Researcher: The binder covers a patch of strands and flanking loops on a TfoX/Sxy family protein from a Candidatus Dojkabacteria bacterium, possibly one domain of it.

The target sequence is MAYNEDLVGRIRSVLSSRSGVEEKNLFGGLTFAINGNMCCSISDKTGLILRVGTEKYEEALAMPNMQPRMLGEKKMNGMVVAEPAAYASDEDLAKIVNMAADVAAALPPKEKK

The starting minibinder, our first template, is DLEEIISKMDFDEFNRFATNLKKTNEKLAIEAMKYYAKEYPKKISDEEKRFLYFKSGFYDFDQ

In silico complex, binder last:
């Protein structure tokens, strides 16, 4: 199984009131974007990846079960990975997904080419 | 030989190829993703590039 289908449904529910939400299934995972701005992604190996942005990065990392997203030894600024315990409840999932969605929705829309 | 095989793929075919490769060799799959995006940019829409780079981790995001 490439990613958790139950989690996919839960994320869709959180984002259901927003316009401009796009999904793309790539490389065994599912990525959500808002108006072309990347929001979050799931796969069976990486957990829930969230773009929380540089402004909220330290706040997000201070939350329980949140880790910096790494490229090798380098932290990807503004990117976090939520462990399963971070979204055990729907309320917790909504909090972290909306944090990322607010960032993506506030950015200028990307052109679709 | 790998480059020859990849050169014949459209993005949908490459996506399936890289997904399967990732199951057995994630590091090589990531390198193939970077190679494909660099060598065959006309086969990938700008939208698809944003998703690919976000997923692969080789992309700095504006904030």
């Amino acid at each position: 199984m490439a990613y958790n289908e139950d989690l996919v449904g839960r994320i869709r529910s959180v984002l259901s009131s927003r316009s401009g939400v796009e999904e793309k299934n790539l490389f065994g995972g599912l990525t959500f974007a808002i108006n072309g701005n990347m929001c979050c992604s799931i796969s069976d190996k990486t957990g829930l990846i969230l773009r929380v942005g540089t402004e909220k990065y330290e706040e997000a990392l201070a939350m329980p079960n949140m880790q910096p997203r790494m490229l090798g030894e380098k932290k990807m600024n503004g990117m976090v990975v939520a462990e399963p315990a971070a979204y055990a409840s729907d309320e917790d999932l909504a909090k972290i997904v909306n944090m990322a969605a607010d960032v993506a929705a506030a950015l200028p829309p990307k052109e679709k080419k | 030989d790998l480059e020859e095989i990849i050169s014949k793929m459209d993005f949908d075919e490459f996506n399936r190829f890289a997904t399967n490769l990732k199951k057995t060799n994630e590091k090589l799959a990531i390198e193939a993703m970077k190679y494909y995006a660099k060598e065959y940019p006309k086969k990938i829409s700008d939208e698809e590039k944003r998703f690919l780079y976000f997923k692969s981790g080789f992309y700095d995001f504006d904030q």

Modeller: Every structure and binding effect here comes from computation, with no experiment behind it. Mutations are always in the binder, and each step is compared with the template, the best design so far.

Researcher: Take Phe51 to Tyr with Gly57 to Lys. Phe51, in helix 4, rests on target Lys24, Leu26, Thr31, Ala33 and Met38; loop residue Gly57 grazes target Arg69, Leu71 and Met76. Does the variant match, exceed or fall short of the template's binding?

Modeller: It is predicted to fall short, with no reliable pose. A hydroxyl may suit that greasy patch poorly, or the loop may need glycine's flexibility.

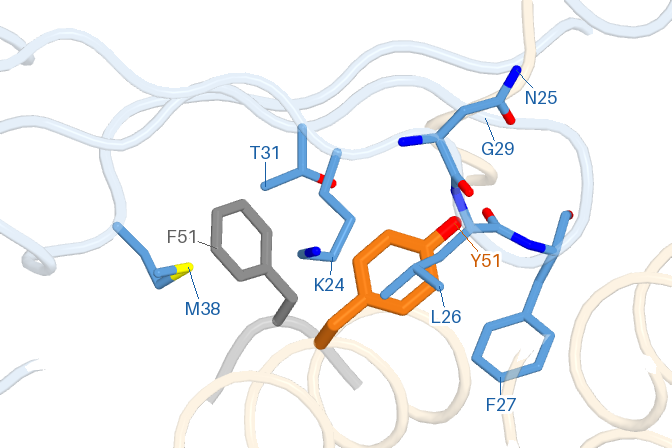
Phe51 to Tyr, overlaid on the template's pose near target Lys24, Leu26 and Met38, with the old side chain gray, the new orange and target residues blue. Only one of the repeated predictions is pictured each time, with dashes for its possible hydrogen bonds; the text goes by what most predictions agree on, which may be fewer bonds.

Researcher: Asn15, in helix 2, hydrogen-bonds to the target backbone at Asn25 and Phe27, and Leu52 lies against that Phe27. Does Asn15 to Ala with Leu52 to Phe loosen the hold?

Modeller: Yes, the predicted hold weakens, and placement is uncertain. Alanine cannot make those bonds, and phenylalanine may crowd the target's ring.

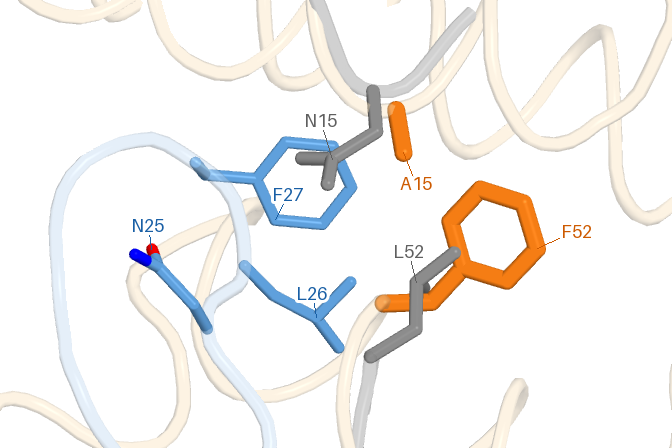
Asn15 to Ala and Leu52 to Phe, overlaid on the template's pose beside target Asn25, Leu26 and Phe27.

Researcher: Glu47 sits near the target's like-charged Glu22, while Phe54 covers target Thr31, Met38, Cys40, Ser41 and Met79. Is Glu47 to Leu with Phe54 to Leu an improvement or a regression?

Modeller: A predicted regression, without a dependable pose. Losing the ring's broad contact may outweigh any relief from repulsion.

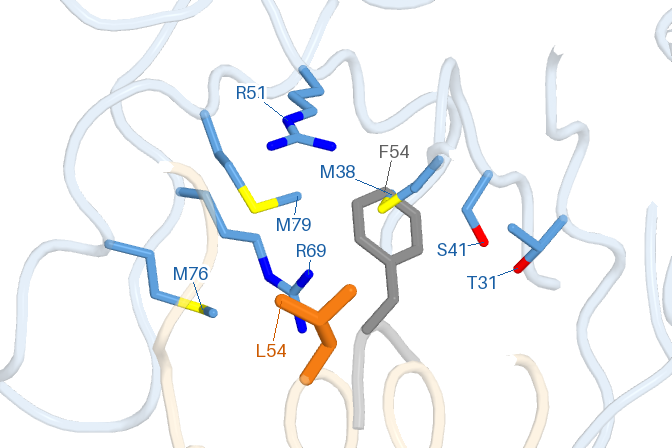
Phe54 to Leu near target Thr31, Met38 and Met79.

Researcher: Lys22 hydrogen-bonds to the backbone of target Phe27, and Ser56 brushes target Arg69. Would Lys22 to Ile with Ser56 to Ala bind more strongly or weakly?

Modeller: More strongly, as modelled, so this becomes the template. Ile22 packs against Phe27, Ala56 still brushes Arg69, and binder Asp62 gains a backbone hydrogen bond with target Lys110. Nonpolar packing or alanine's preference for helices could explain it.

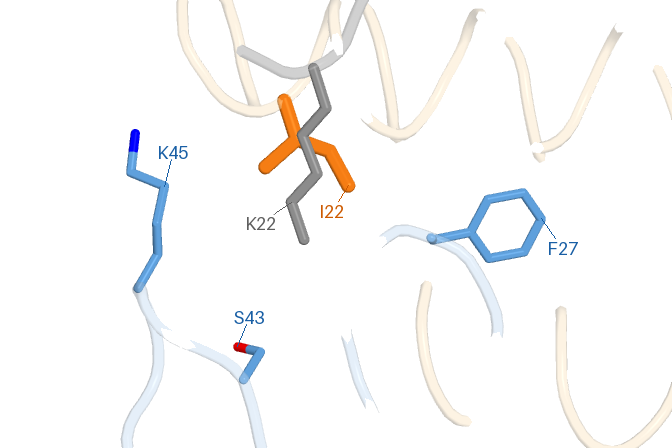
Lys22 to Ile near target Phe27, Ser43 and Lys45.

Researcher: Phe51 and Phe54 both lean on target Thr31 and Met38. How does Phe51 to Asp with Phe54 to Thr compare with the template?

Modeller: Predicted binding falls far short, and no clear pose emerges. Small polar residues probably leave this hydrophobic surface poorly covered.

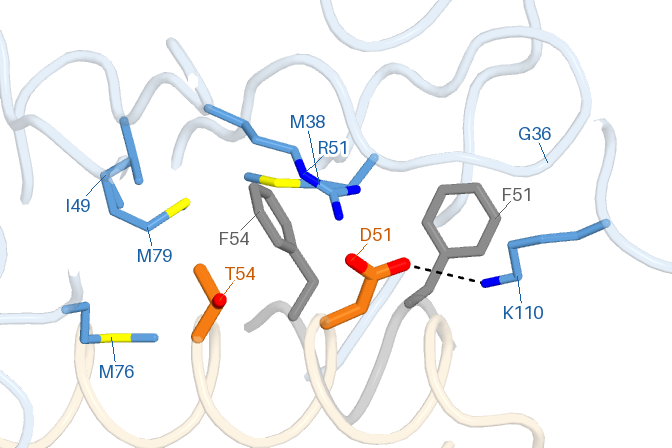
Phe51 to Asp and Phe54 to Thr near target Met38, Ile49 and Met79.

Researcher: Ala18 and Thr19 touch target Phe27, and Thr19 hydrogen-bonds to the backbone of target Gly28. Does Ala18 to Ile with Thr19 to Met reduce the hold?

Modeller: Yes, greatly in the prediction, leaving the pose unresolved. Both add bulk in what may be a tight space, and threonine's hydroxyl is gone.

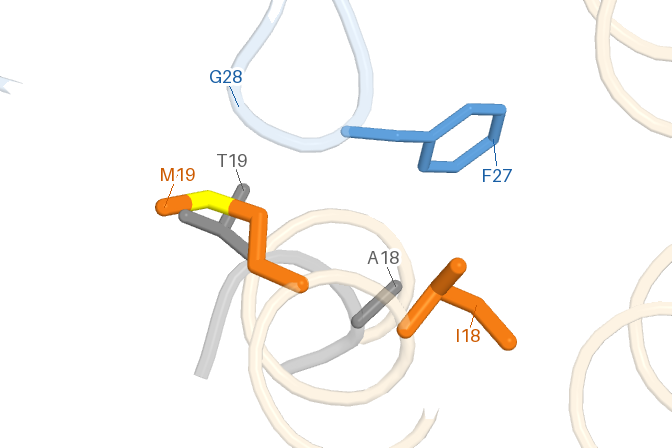
Ala18 to Ile and Thr19 to Met beside target Phe27 and Gly28.

Researcher: Arg50 hydrogen-bonds to the backbone of target Gly36 and touches target Lys110; Phe54 lies on the patch around target Met38. Is Arg50 to Lys with Phe54 to Tyr better or worse?

Modeller: Much worse for predicted binding, with no trustworthy placement. Lysine may miss arginine's bond, or tyrosine may bury an unpartnered hydroxyl.

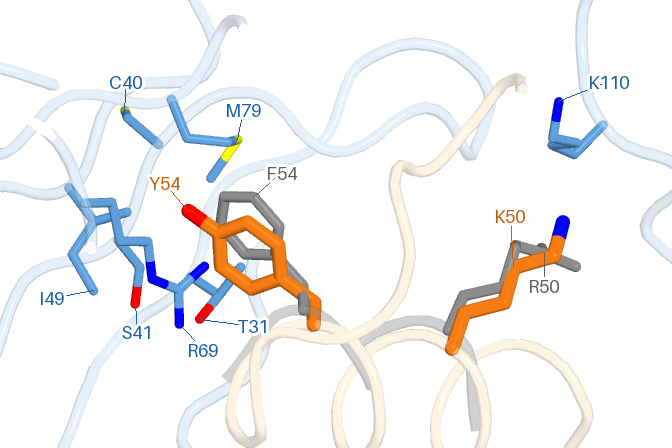
Arg50 to Lys and Phe54 to Tyr, overlaid on the template's pose near target Cys40, Met79 and Lys110.

Researcher: Glu47 and Phe51 both contact target Lys24. Would Glu47 to Ser with Phe51 to Met give a stronger or weaker binder?

Modeller: Weaker, computationally, and the pose is doubtful. Flexible methionine may pack less firmly, and serine may not reach Lys24.

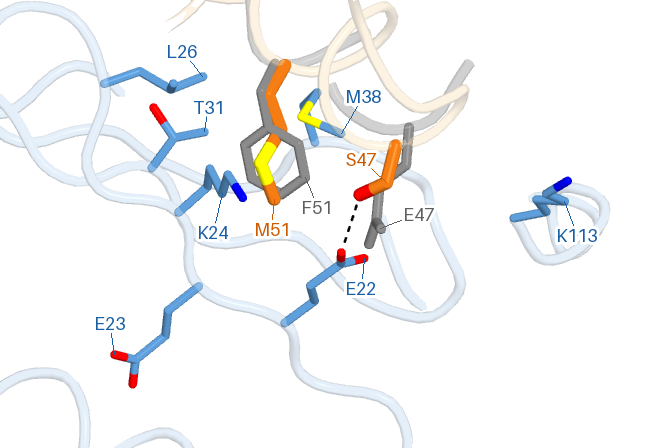
Glu47 to Ser and Phe51 to Met near target Glu22, Lys24 and Met38.

Researcher: Phe11 lies against target Leu26 and Phe27, and Phe54 spans target Thr31 to Met79. Does Phe11 to Ile with Phe54 to Trp match, exceed or trail the template?

Modeller: It trails in predicted binding and lacks a settled pose. Tryptophan may be too large, or isoleucine too short.

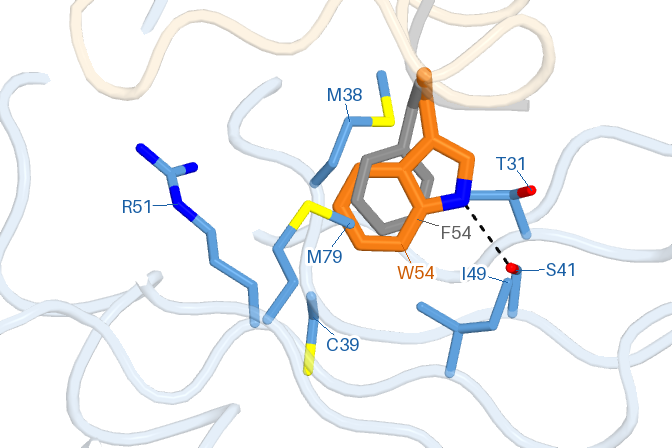
Phe54 to Trp near target Met38, Ile49 and Met79.

Researcher: Asn15 touches target Leu26 and hydrogen-bonds to the backbone of target Phe27. Does Asn15 to Gln alone weaken the hold?

Modeller: Yes, the modelled hold drops, and the pose becomes unreliable. Glutamine keeps the amide but adds a carbon, so exact reach probably matters.

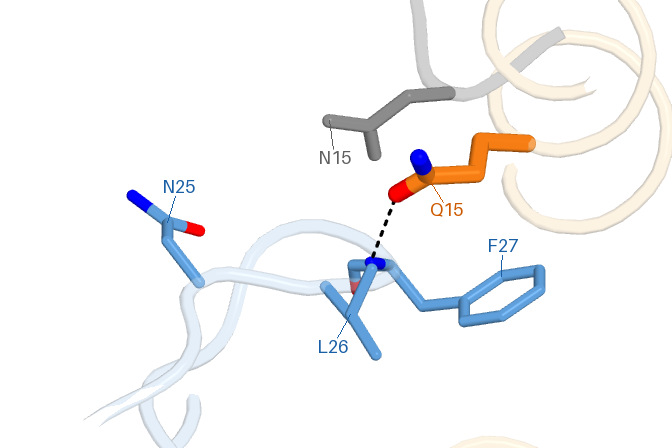
Asn15 to Gln beside target Asn25, Leu26 and Phe27.

Researcher: Lys34, in helix 3, skims target Leu71; Phe51 contacts target Lys24, Thr31, Ala33 and Met38. Is Lys34 to Val with Phe51 to Ile a gain or a loss?

Modeller: A predicted gain, and our new template. Val34 makes no lasting target contact, while Ile51 trades Ala33 for target Leu26. Binder Glu48 also reaches Leu26 and Ile22 meets target Lys45, though Phe54 loses its backbone bond to target Arg69. Compact, branched isoleucine may seat the helix better, but Val34 could contribute.

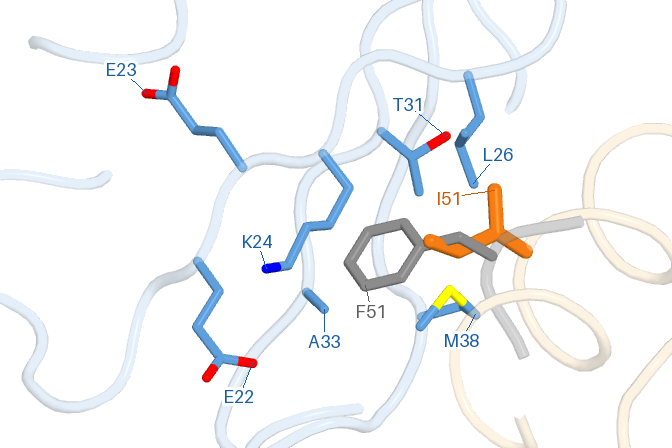
Phe51 to Ile near target Lys24, Leu26, Thr31 and Met38.

Researcher: Glu26 grazes target Lys45, Thr46 and Arg69; loop residue Tyr59 rests on target Arg51, Gly78 and Met79. Would Glu26 to Asp with Tyr59 to Phe be stronger or weaker?

Modeller: Weaker, by prediction. Asp26 packs against Lys45 and Phe59 adds target Asn77, but binder Lys55 loses a hydrogen bond to target Ser41. These contacts give no clear explanation.

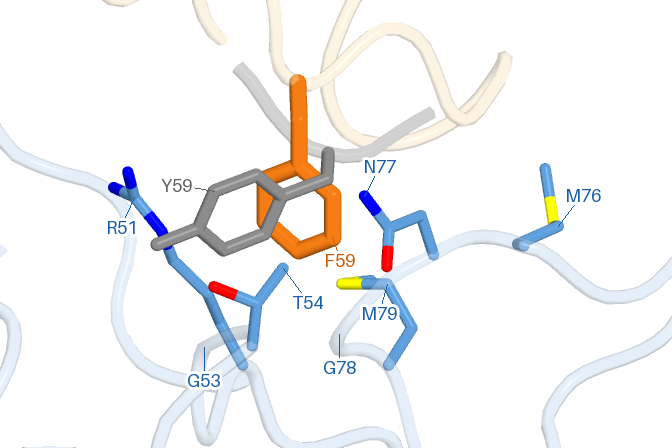
Tyr59 to Phe near target Arg51, Asn77 and Met79.

Researcher: Ala18 touches target Phe27, and loop residue Phe58 contacts target Leu71 and Met76. Where does Ala18 to Val with Phe58 to Trp stand against the template?

Modeller: Its computed binding falls short. Val18 keeps Phe27 but neighbouring Thr19 stops packing there, and Trp58 keeps only Leu71. Extra bulk may disturb either site.

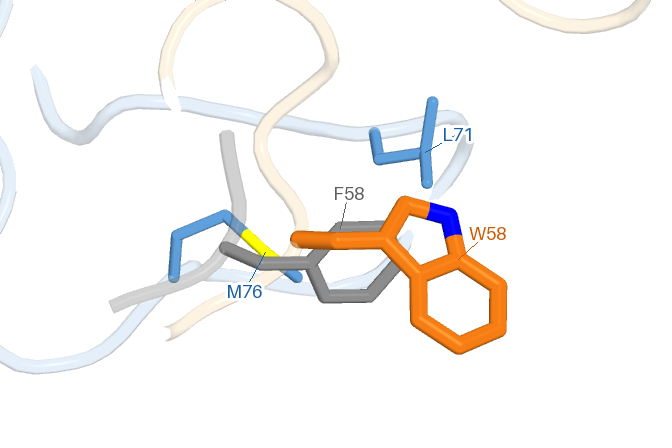
Phe58 to Trp beside target Leu71 and Met76.

Researcher: Phe14 packs against target Phe27, and Ile51 against the patch around target Leu26. Does Phe14 to Lys with Ile51 to His reduce the hold?

Modeller: Yes, sharply in the model, with no convincing pose. Both put polar groups against largely nonpolar surfaces, which is probably costly.

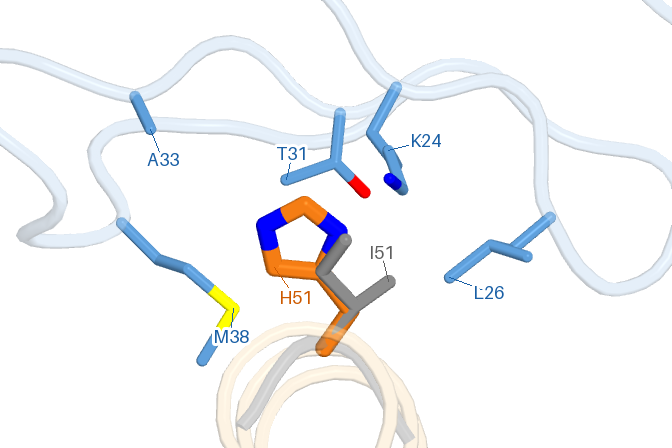
Ile51 to His near target Leu26, Thr31 and Met38.

Researcher: Ile30 rests on target Leu71, while Ala56 skims Leu71 and target Arg69. Is Ile30 to Trp with Ala56 to Ser an improvement or a regression?

Modeller: A predicted regression, although Trp30 adds target Thr46 and Ser56 still skims Leu71. The contacts do not explain it; serine may destabilize the helix.

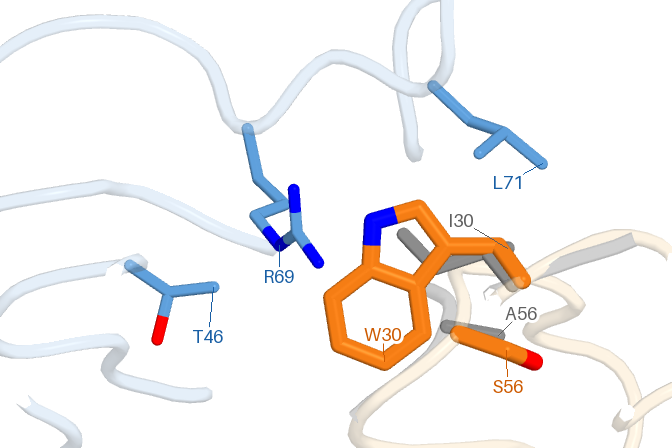
Ile30 to Trp and Ala56 to Ser near target Thr46, Arg69 and Leu71.

Researcher: Tyr59 lies on target Arg51, Gly78 and Met79. Would Tyr59 to Pro alone make a stronger or weaker binder?

Modeller: Stronger, as predicted, and it becomes the template. Pro59 keeps Arg51 and Met79, while binder Lys55 loses its bond to target Ser41. With no contact gained, proline may help by stiffening the loop.

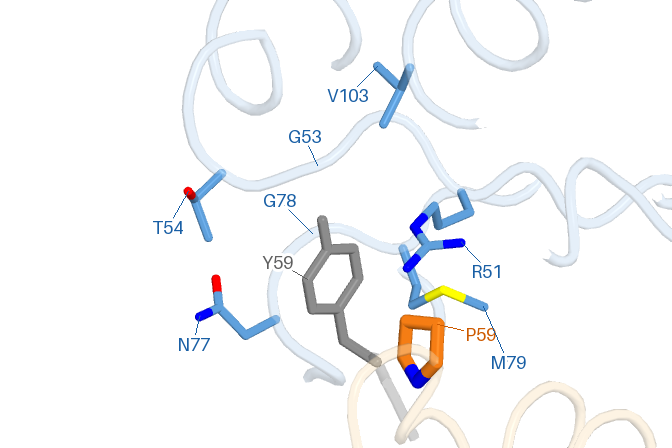
Tyr59 to Pro near target Arg51, Gly78 and Met79.

Researcher: Loop residue Lys42 has no persistent target contact. Lys55 touches target Phe27, and its backbone hydrogen-bonds to target Arg69. Does Lys42 to Glu with Lys55 to Leu match, exceed or trail the template?

Modeller: It exceeds it in predicted binding, so both mutations carry forward. Glu42 stays clear of the target, and Leu55 keeps both contacts. Binder Ile22 leaves Phe27, and Glu47 no longer sits near target Glu22. Leucine probably suits the aromatic neighbour, and less positive charge may suit this lysine-rich face.

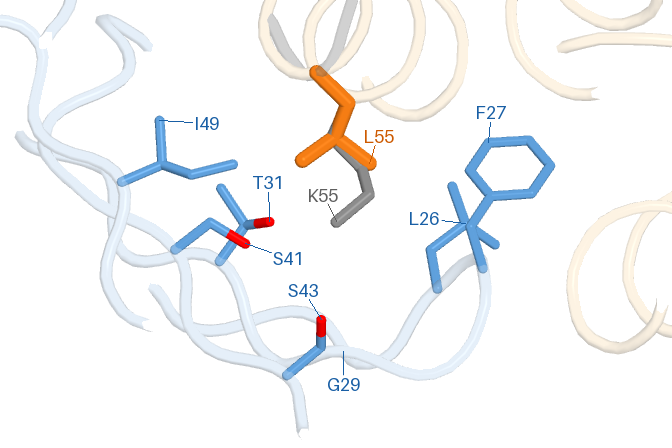
Lys55 to Leu near target Leu26, Phe27 and Ser41.

Researcher: Asn15 bonds to the backbone of target Phe27, and Phe54 covers target Thr31, Met38 through Ser41, and Met79. Does Asn15 to Ile with Phe54 to Trp loosen the hold?

Modeller: Yes, the predicted loss is large, and placement is unclear. Isoleucine cannot make that bond, and tryptophan may overfill the site.

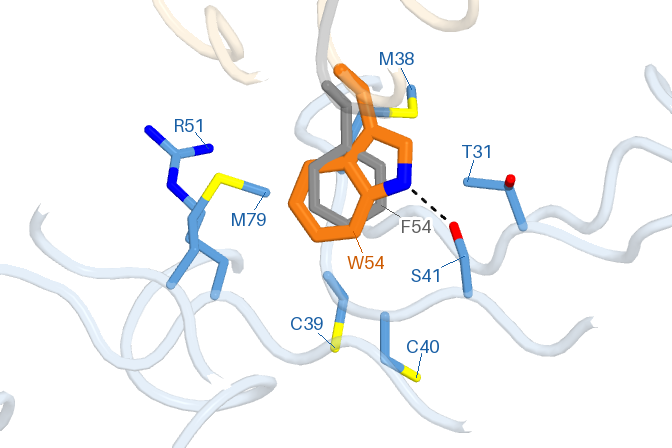
Phe54 to Trp near target Met38, Cys40 and Met79.

Researcher: Which design is best overall?

Modeller: The one combining Ile22, Val34, Glu42, Ile51, Leu55, Ala56 and Pro59. It has a confidently modelled interface and far better predicted binding than the start.

Its sequence is DLEEIISKMDFDEFNRFATNLIKTNEKLAIEAMVYYAKEYPEKISDEEKRILYFLAGFPDFDQ

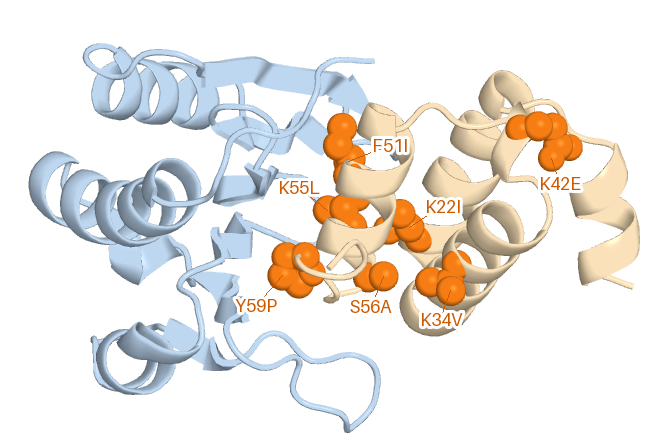
The final complex, with the target pale blue, the binder pale orange and side chains that differ from the start as orange spheres.

Researcher: What does this target want from a binder?

Modeller: The predictions favor nonpolar packing around target Phe27, from binder Phe11, Phe14, a small Ala18, Met33, Leu52 and Leu55, with Asn15 and Thr19 bonding to that loop's backbone. On the strands, they favor isoleucine at binder position 51 and phenylalanine at 54, with Arg50 reaching the target backbone and Pro59 against target Met79. Around the rim, binder Glu26, Asp60 and Asp62 form salt bridges with target Arg69, Arg51 and Lys110, respectively.

They disfavor replacing Asn15 or Phe54, adding bulk at 18, and placing polar groups at 14 or 51. Only the preferences for Asn15 and Pro59 rest on single mutations; the rest are inferred from paired changes or modelled contacts.